The target is a SUF system NifU family Fe-S cluster assembly protein from Spirochaetota.

Target sequence: MQFDDLYKEIIQDHYRHPRNKQALSDKDQGAVLDNPSCGDRVALKIVWDEEERISSISFDGEGCSISMASASMMTELLSGKTREEALATALEIHKVFRGEEPGENLEPFGDIVSLQGLVQYPVRLKCATLAWQTLDLLLNKEKL

Starting minibinder sequence: MTPEEVDEIISRNRRRLREENNTEEIEALYESVPPELREEALDLILFDGIEVDEDGRFVFPRV

A model of the two together, with the target as the first chain:
């Protein structure tokens, strides 16, 4: 399957101009994961407002264009959501990344839909998944 | 080779290839792909953060 030119441009835009990316010191990062097969790394920080919504969500890290773009898209999508909304979104995204649902099910999730062509490339799929796994870790740690 | 196989090799070796500035290995892997599949292989190489210059050669961009 050929990659859509518009989707490639969206991915590259997030890679070259990442949203909510900032340096996170060890004490600032709420969760961090790396992908040992390719060396990609994502760290996340969430600040909650008084209504238990995501006031800000930031990422730091390094990796291929897909892992960085996925993190950028995720932070943009999740700003303003509650913990429960963020977890529900992540569940749907993971179903697609695990191959349990078609890539078109990403359509409701903003720029993340641009990643739908990657579901058939296991290496790129792992790149796309990393930020969402780091989110799961962060949200489940804070639940405890 | 298939585009997926080329992608796996480049991804697994990305740090080494960048540190060596080894665009020759990337070119050889790209050229191992049948011509009808090279557009797909190119897309995957670009997703690894590798670029193509004005002369059509692979380059590692500056960080």
């Amino acid at each position: 399957m050929q990659f859509d030119d518009l989707y490639k441009e969206i991915i590259q835009d997030h890679y070259r101009h990442p949203r909510n990316k900032q340096a996170l010191s060890d004490k600032d990062q709420g969760a961090v994961l790396d992908n040992p097969s390719c060396g990609d790394r994502v760290a996340l920080k969430i600040v909650w407002d008084e209504e238990e919504r995501i006031s800000s969500i930031s990422f730091d890290g390094e990796g291929c264009s897909i892992s960085m773009a996925s993190a950028s898209m995720m932070t943009e999508l999740l700003s303003g959501k509650t913990r429960e909304e963020a977890l529900a979104t992540a569940l749907e995204i993971h179903k697609v990344f695990r191959g349990e649902e078609p890539g078109e099910n990403l359509e409701p999730f903003g720029d993340i839909v641009s990643l739908q062509g990657l579901v058939q490339y296991p290496v790129r799929l792992k790149c796309a998944t990393l930020a969402w796994q780091t989110l799961d870790l962060l949200l489940n740690k804070e639940k405890l | 080779m298939t585009p997926e196989e080329v992608d796996e090799i480049i991804s697994r070796n990305r740090r080494r290839l960048r540190e060596e500035n080894n665009t020759e290995e990337i070119e050889a892997l790209y050229e191992s792909v049948p011509p009808e599949l090279r557009e797909e292989a190119l897309d995957l190489i670009l997703f690894d953060g590798i670029e193509v210059d004005e002369d059509g050669r692979f380059v590692f961009p500056r960080v």

All structures and binding outcomes here are predicted by computation, not measured.

## Trial 1

Q: The starting binder has no reliable placement on the target. How does Ser11Ile/Glu39Gln/Gly49Tyr, in its first helix, third helix and a loop, affect binding?

A: Predicted binding strength decreases. The placement remains uncertain, so contacts cannot explain why, and the start remains the running best.

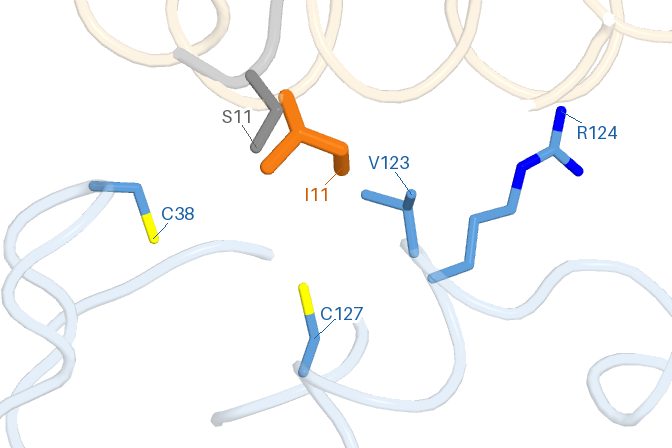
Ser11Ile near the target's Cys38, Val123 and Arg124, with the old side chain gray, the new one orange and target residues blue. In every panel, a dashed line is a polar contact in that particular model; the text follows the consensus of the predictions, so the two can differ.

## Trial 2

Q: Consider Leu44Phe/Arg62Glu, at third-helix and loop positions with no established contacts. Does it raise, lower or preserve binding?

A: It raises predicted binding and becomes the running best. The binder now docks convincingly, with Phe44 against the target's Tyr121 and its own Glu62 grazing the target's Arg16. Aromatic packing may help, as may removing a positive charge near an arginine.

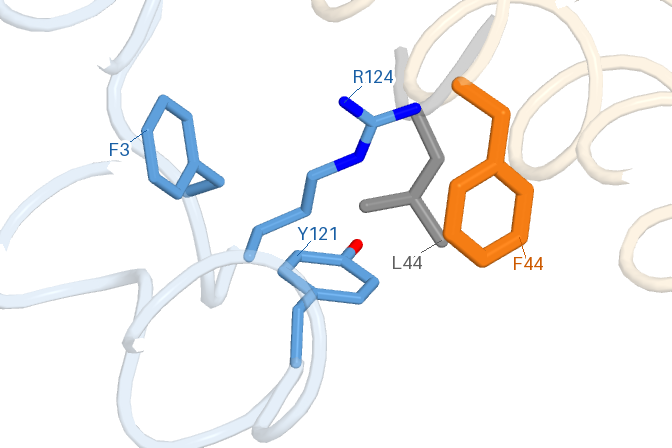
Leu44Phe with the target's Phe3, Tyr121 and Arg124.

## Trial 3

Q: The binder's third-helix Asp43 forms a salt bridge with the target's Lys8. Which binds more strongly, Asp43Asn or the running best?

A: Neither; they look equivalent in the prediction, so Asp43 stays. Asn43 hydrogen-bonds to the target's Lys8 and Tyr121, suggesting that a negative charge is dispensable here.

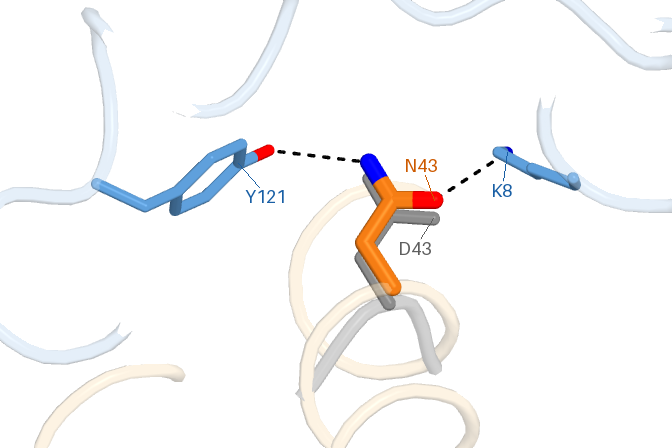
Asp43Asn with the target's Lys8 and Tyr121.

## Trial 4

Q: The binder's Asp43 pairs with the target's Lys8, and its loop residue Pro61 rests on the target's Tyr15 and Arg16. Would Asp43Glu/Pro61Glu mature affinity?

A: No, it erodes predicted affinity, and the placement becomes uncertain. Losing proline's rigid ring may matter, though the longer acid at 43 could also contribute.

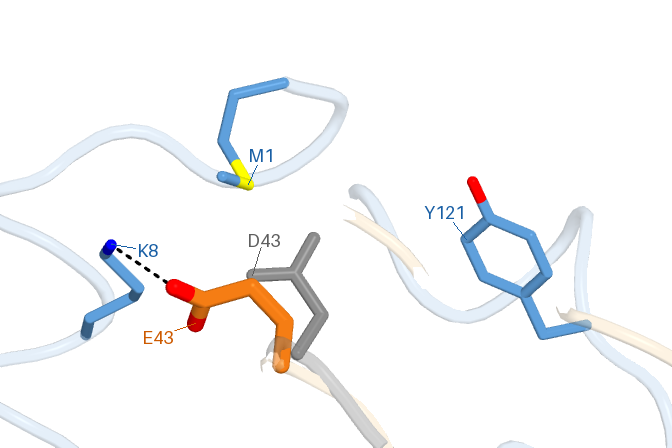
Asp43Glu with the target's Met1, Lys8 and Tyr121.

## Trial 5

Q: In the binder's third helix, Phe44 touches the target's Tyr121 and Asp48 pairs with its Arg124. Phe47 nestles among the target's Phe3, Ile66, Leu118, Tyr121 and Arg124, with backbone hydrogen bonds to its Ser65. What is the impact of Phe44His/Phe47Thr/Asp48Phe?

A: Predicted binding strength decreases, and no dependable docking remains. Threonine probably underfills the largely hydrophobic pocket, but the same trial removes a salt bridge and alters another ring.

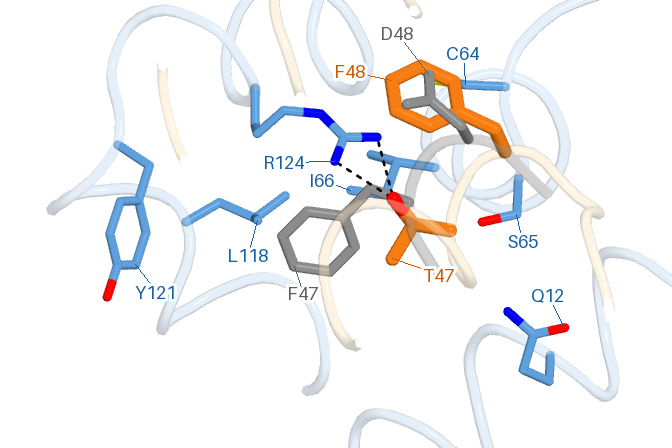
Phe47Thr/Asp48Phe with the target's Ser65, Ile66, Leu118, Tyr121 and Arg124.

## Trial 6

Q: The binder's first-helix Arg14 forms a salt bridge with the target's Asp40 and lies against its Gly63 and Cys64. Third-helix Leu46 meets the target's Lys8, Gln12 and Ser65. Does Arg14Phe/Leu46Ile raise, lower or preserve binding?

A: It lowers predicted binding and leaves the placement unresolved. Phenylalanine cannot supply the salt bridge, and isoleucine's branching may fit less well.

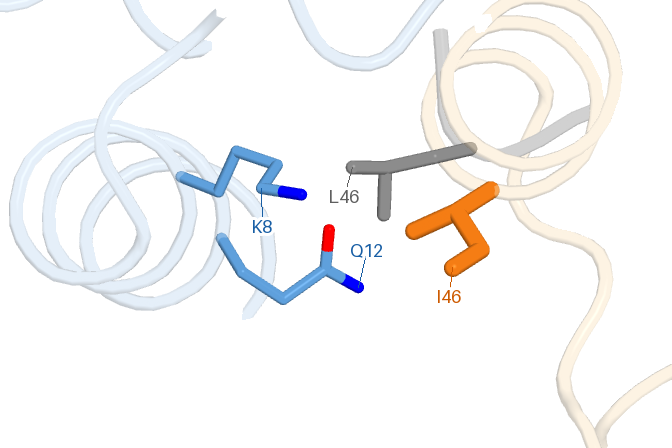
Leu46Ile with the target's Lys8 and Gln12.

## Trial 7

Q: The binder's Ser11 brushes the target's Cys38 and Arg124, while Leu46 rests on the target's Lys8 and Gln12. How does Ser11Tyr/Leu46Glu rank against the running best?

A: Their predicted binding is about equal, so the running best stands. The binder shifts, and Tyr11 hydrogen-bonds to the target's Asn35 and Asp40 while touching its Cys38, Cys64, Val123, Arg124 and Cys127. Glu46 only skims the target's Gln12, and the binder's Arg14, Arg18 and Phe47 lose contacts. Gains and losses plausibly cancel.

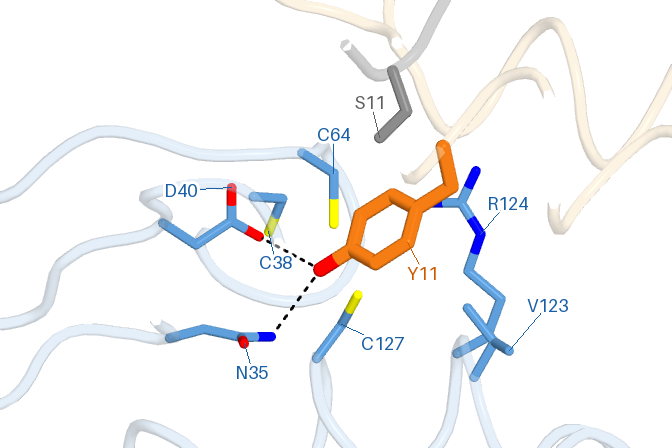
Ser11Tyr with the target's Asn35, Cys38, Asp40 and Arg124.

## Trial 8

Q: Would Arg14Gln, at the binder residue paired with the target's Asp40, be an affinity-maturing change?

A: No, predicted affinity falls and the docking becomes unreliable. Glutamine is polar but shorter and neutral, so this single edit suggests that arginine's charge or reach matters.

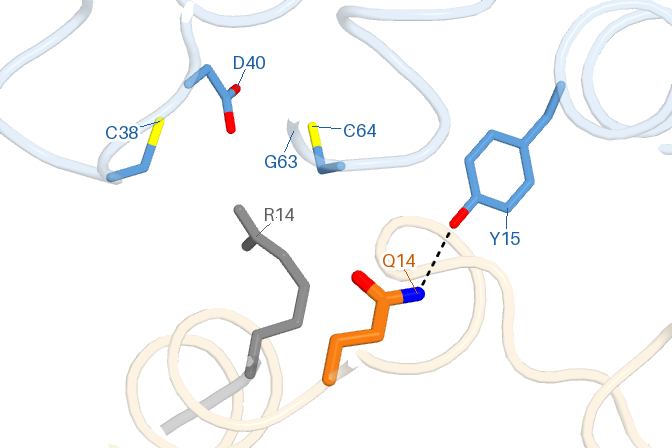
Arg14Gln with the target's Asp40, Gly63 and Cys64.

## Trial 9

Q: The binder's Phe47 fills the target's hydrophobic pocket, and the binder's Glu62 just reaches the target's Arg16. What does Phe47Gln/Glu62Gly do to binding?

A: Predicted binding strength drops sharply, with no trustworthy placement. A polar amide in that pocket is the likelier cause, though glycine may also loosen the binder's tail.

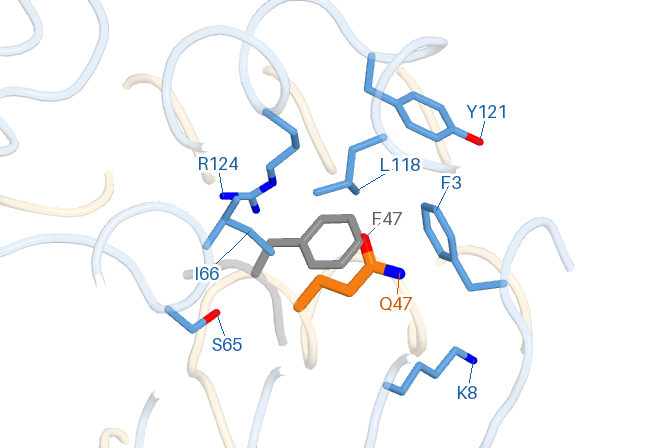
Phe47Gln with the target's Phe3, Ile66, Leu118 and Tyr121.

## Trial 10

Q: The binder's Leu46 lies against the target's Lys8 and Gln12, with a backbone hydrogen bond to its Ser65. Does Leu46Phe raise, lower or preserve binding?

A: It greatly raises predicted binding and becomes the running best. Phe46 keeps those contacts and also reaches the target's Ile11. The broader ring probably covers this stretch of target helix more fully.

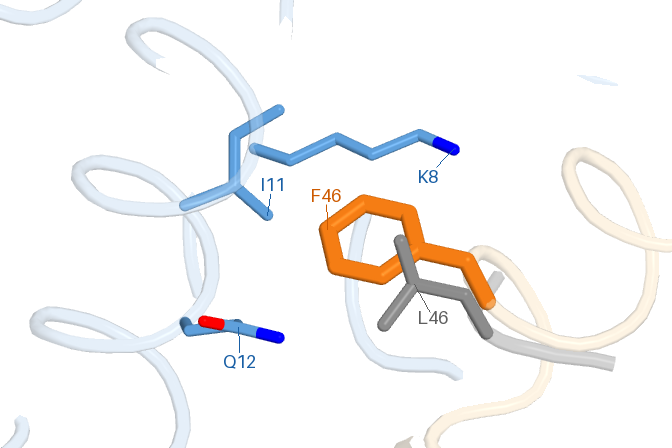
Leu46Phe with the target's Lys8, Ile11 and Gln12.

## Trial 11

Q: The binder's Pro61 sits on the target's Tyr15 and Arg16. Which binds more strongly, Pro61Leu or the running best?

A: The running best, by a wide predicted margin. Leu61 keeps the target's Tyr15 but trades its Arg16 for Gln12, which the binder's Glu51 stops resting against. Proline's compact shape and stiffness seem to matter more than hydrophobicity alone.

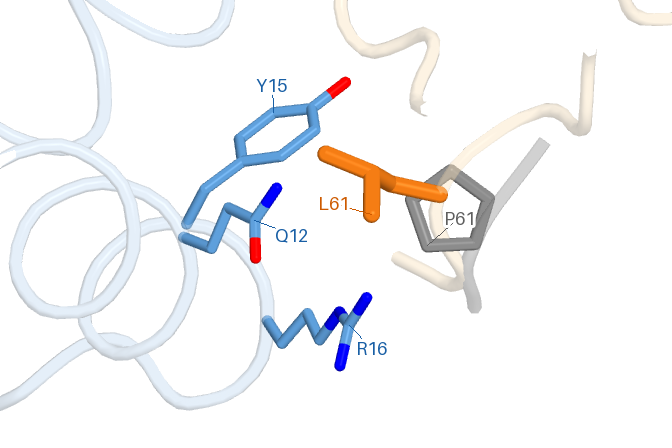
Pro61Leu with the target's Gln12, Tyr15 and Arg16.

## Trial 12

Q: The binder's Asp43 engages the target's Lys8 and Tyr121, while second-helix Tyr30 and third-helix Ile45 make no lasting target contact. Would Tyr30Phe/Asp43Leu/Ile45Leu mature affinity?

A: Yes, predicted affinity rises greatly, and all three edits enter the running best. Leu43 gives up the salt bridge to lie against the target's Phe3 and Tyr121, while the binder's Glu4 and Asp7 gain contacts along the target's Pro122, Val123 and Arg124. Leucine plausibly suits the aromatic patch, but Phe30 and Leu45, though still off the interface, could help through the fold.

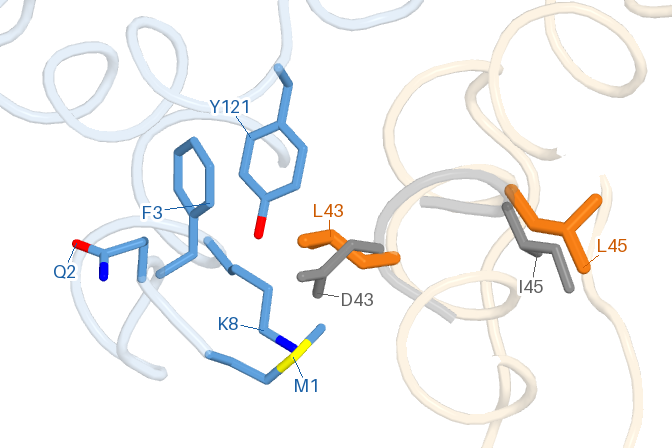
Asp43Leu/Ile45Leu with the target's Phe3, Lys8 and Tyr121.

## Trial 13

Q: The binder's Leu43 touches the target's Phe3 and Tyr121, and its loop residue Gly49 grazes the target's Tyr15 and Ser65. What is the impact of Leu43Phe/Gly49Phe?

A: Predicted binding strength decreases steeply, and the docking is no longer credible. Either ring could crowd the interface, and the loop may need glycine's flexibility.

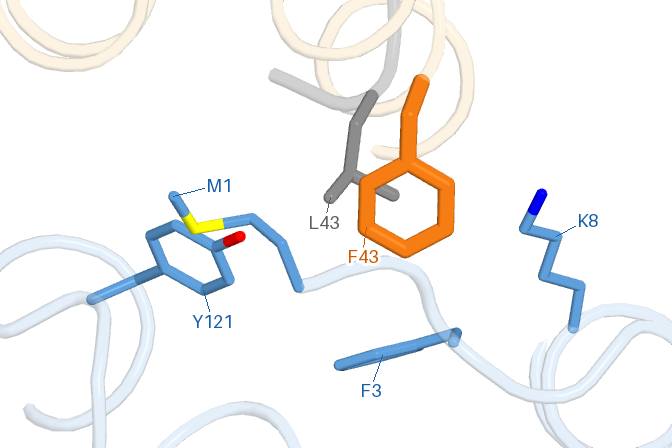
Leu43Phe with the target's Phe3, Lys8 and Tyr121.

## Trial 14

Q: The binder's Leu43 and Phe44 both lean on the target's Tyr121, and Phe44's backbone hydrogen-bonds to the target's Arg124. Does Leu43Glu/Phe44Leu raise, lower or preserve binding?

A: It lowers predicted binding substantially. Glu43 forms a salt bridge with the target's Lys8 and a hydrogen bond to its Tyr121, but Leu44 only brushes its Arg124. Contacts from the binder's Glu4 and Asp7 are also lost. The polar bonds apparently cannot replace the hydrophobic packing.

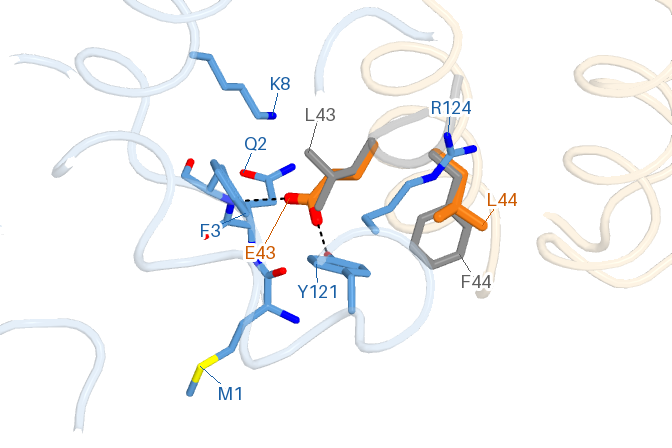
Leu43Glu/Phe44Leu with the target's Phe3, Lys8, Tyr121 and Arg124.

## Trial 15

Q: The binder's Phe46 covers the target's Lys8 and Ile11, while Gly49 and Pro61 both border the target's Tyr15. How does Phe46Glu/Gly49Val/Pro61Asp rank against the running best?

A: The running best is predicted to bind far more strongly, and the variant has no settled placement. Two hydrophobic contacts become acids and a glycine gains bulk, any of which could be responsible.

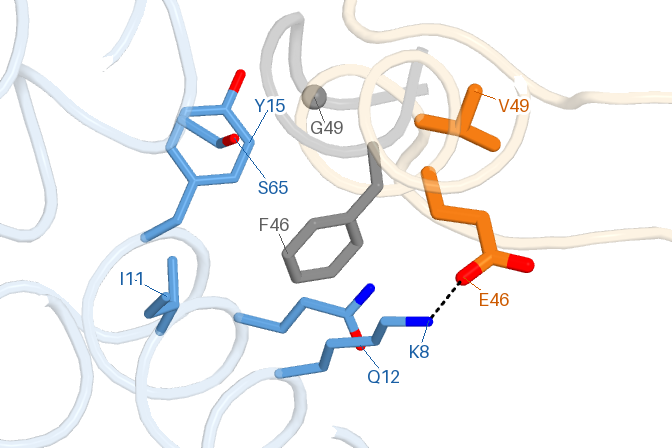
Phe46Glu/Gly49Val with the target's Lys8, Ile11, Tyr15 and Ser65.

## Trial 16

Q: The binder's Gly49 skims the target's Tyr15 and Ser65, and its strand residue Glu51 hydrogen-bonds to the target's Gln12 and pairs with its Arg16. Would Gly49Ala/Glu51Gln mature affinity?

A: No, it severely erodes predicted affinity. Ala49 presses on the target's Tyr15 and Ser65, and Gln51 keeps the hydrogen bond but loses the salt bridge. The binder's Glu4 and Asp7 lose contacts too. The missing charge, or a methyl group nudging the binder aside, could explain this.

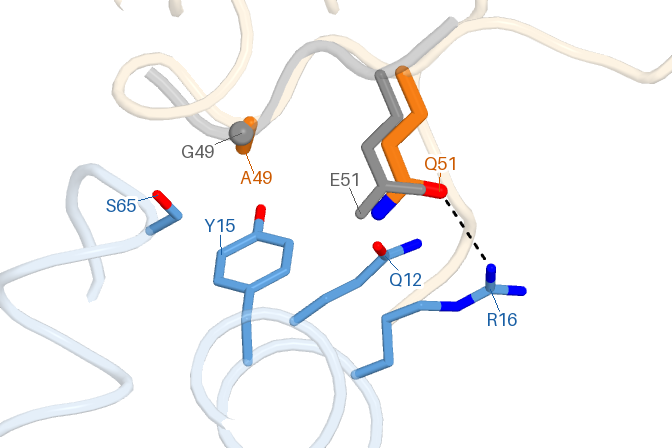
Gly49Ala/Glu51Gln with the target's Gln12, Tyr15, Arg16 and Ser65.

## Trial 17

Q: The binder's third-helix Glu40 makes only glancing contact with the target's Tyr121. How does Glu40Met affect binding?

A: Predicted binding strength falls sharply. Met40 finds no consistent partner, and the binder's Glu4 and Asp7 lose their contacts with the target's Pro122, Val123 and Arg124. The local contacts do not explain so large an effect.

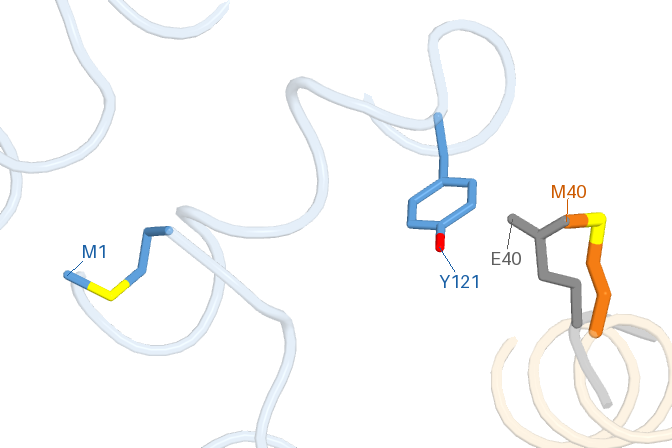
Glu40Met with the target's Met1 and Tyr121.

## Trial 18

Q: Consider Phe46Leu, where the binder's ring rests on the target's Lys8 and Ile11. Does it raise, lower or preserve binding?

A: It lowers predicted binding. Leu46 touches the target's Lys8 and Gln12 and keeps the backbone bond to its Ser65, but misses Ile11. This supports the idea that the ring's extra reach matters.

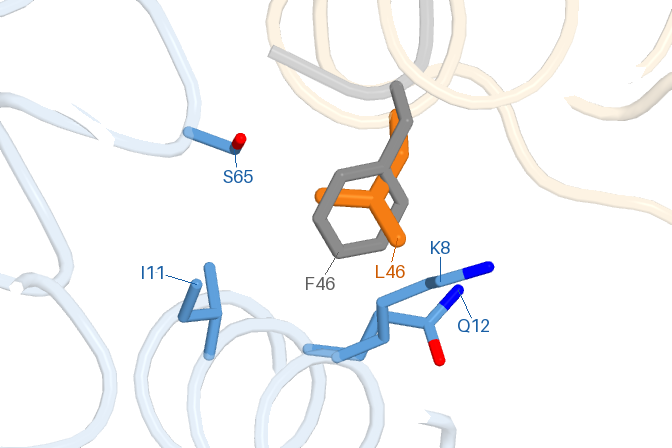
Phe46Leu with the target's Lys8, Ile11, Gln12 and Ser65.

## Trial 19

Q: In the binder's first helix, Asp7 pairs with the target's Arg124 and Arg18 hydrogen-bonds to its Tyr15. The binder's Phe46 covers the target's Lys8 and Ile11. Which binds more strongly, Asp7Leu/Arg18Leu/Phe46Tyr or the running best?

A: The running best is far stronger in the prediction, and the variant cannot be placed reliably. The leucines cannot make either polar interaction, and tyrosine's hydroxyl may fit poorly, but these effects cannot be separated.

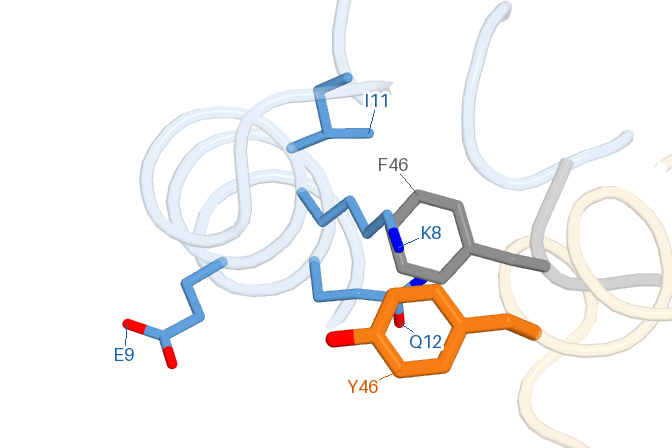
Phe46Tyr with the target's Lys8, Glu9, Ile11 and Gln12.

## What the predictions favor

The overall best design comes from trial 12 and carries Tyr30Phe/Asp43Leu/Leu44Phe/Ile45Leu/Leu46Phe/Arg62Glu. It docks with confidence and is predicted to bind far more strongly than the start.

Final sequence: MTPEEVDEIISRNRRRLREENNTEEIEALFESVPPELREEALLFLFFDGIEVDEDGRFVFPEV

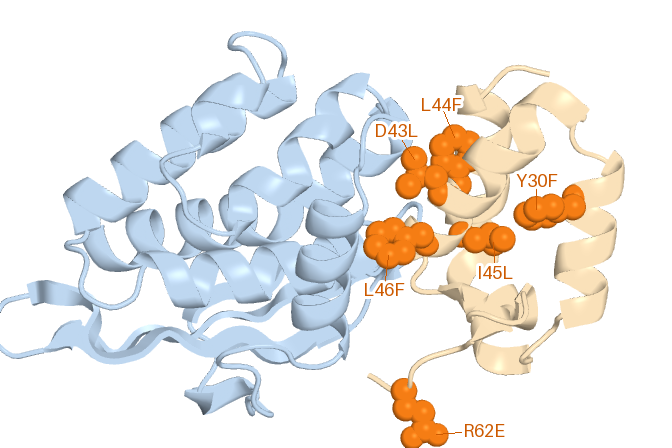
The whole final complex, with the target pale blue, the binder pale orange and side chains that differ from the start as orange spheres.

The predictions favor a hydrophobic face on the binder's third helix. Phe47 fills the pocket lined by the target's Phe3, Ile66, Leu118 and Tyr121, with Leu43 and Phe44 alongside, and Phe46 reaches the target's Ile11. Of these, only the benefit of Phe46 is shown by single edits.

Around that core, they favor complementary charges. The binder's Arg14 pairs with the target's Asp40 and Glu62, and its Arg15 with that same Glu62. The binder's Asp7 and Asp48 pair with the target's Arg124, and its Glu51 with the target's Arg16. The binder's Arg18 and Pro61 engage the target's Tyr15.

They disfavor glutamine at binder position 14, leucine at 46 or 61, and methionine at 40. Polar residues at 47 and anything larger than glycine at 49 also look best avoided, though those were tried only alongside other edits.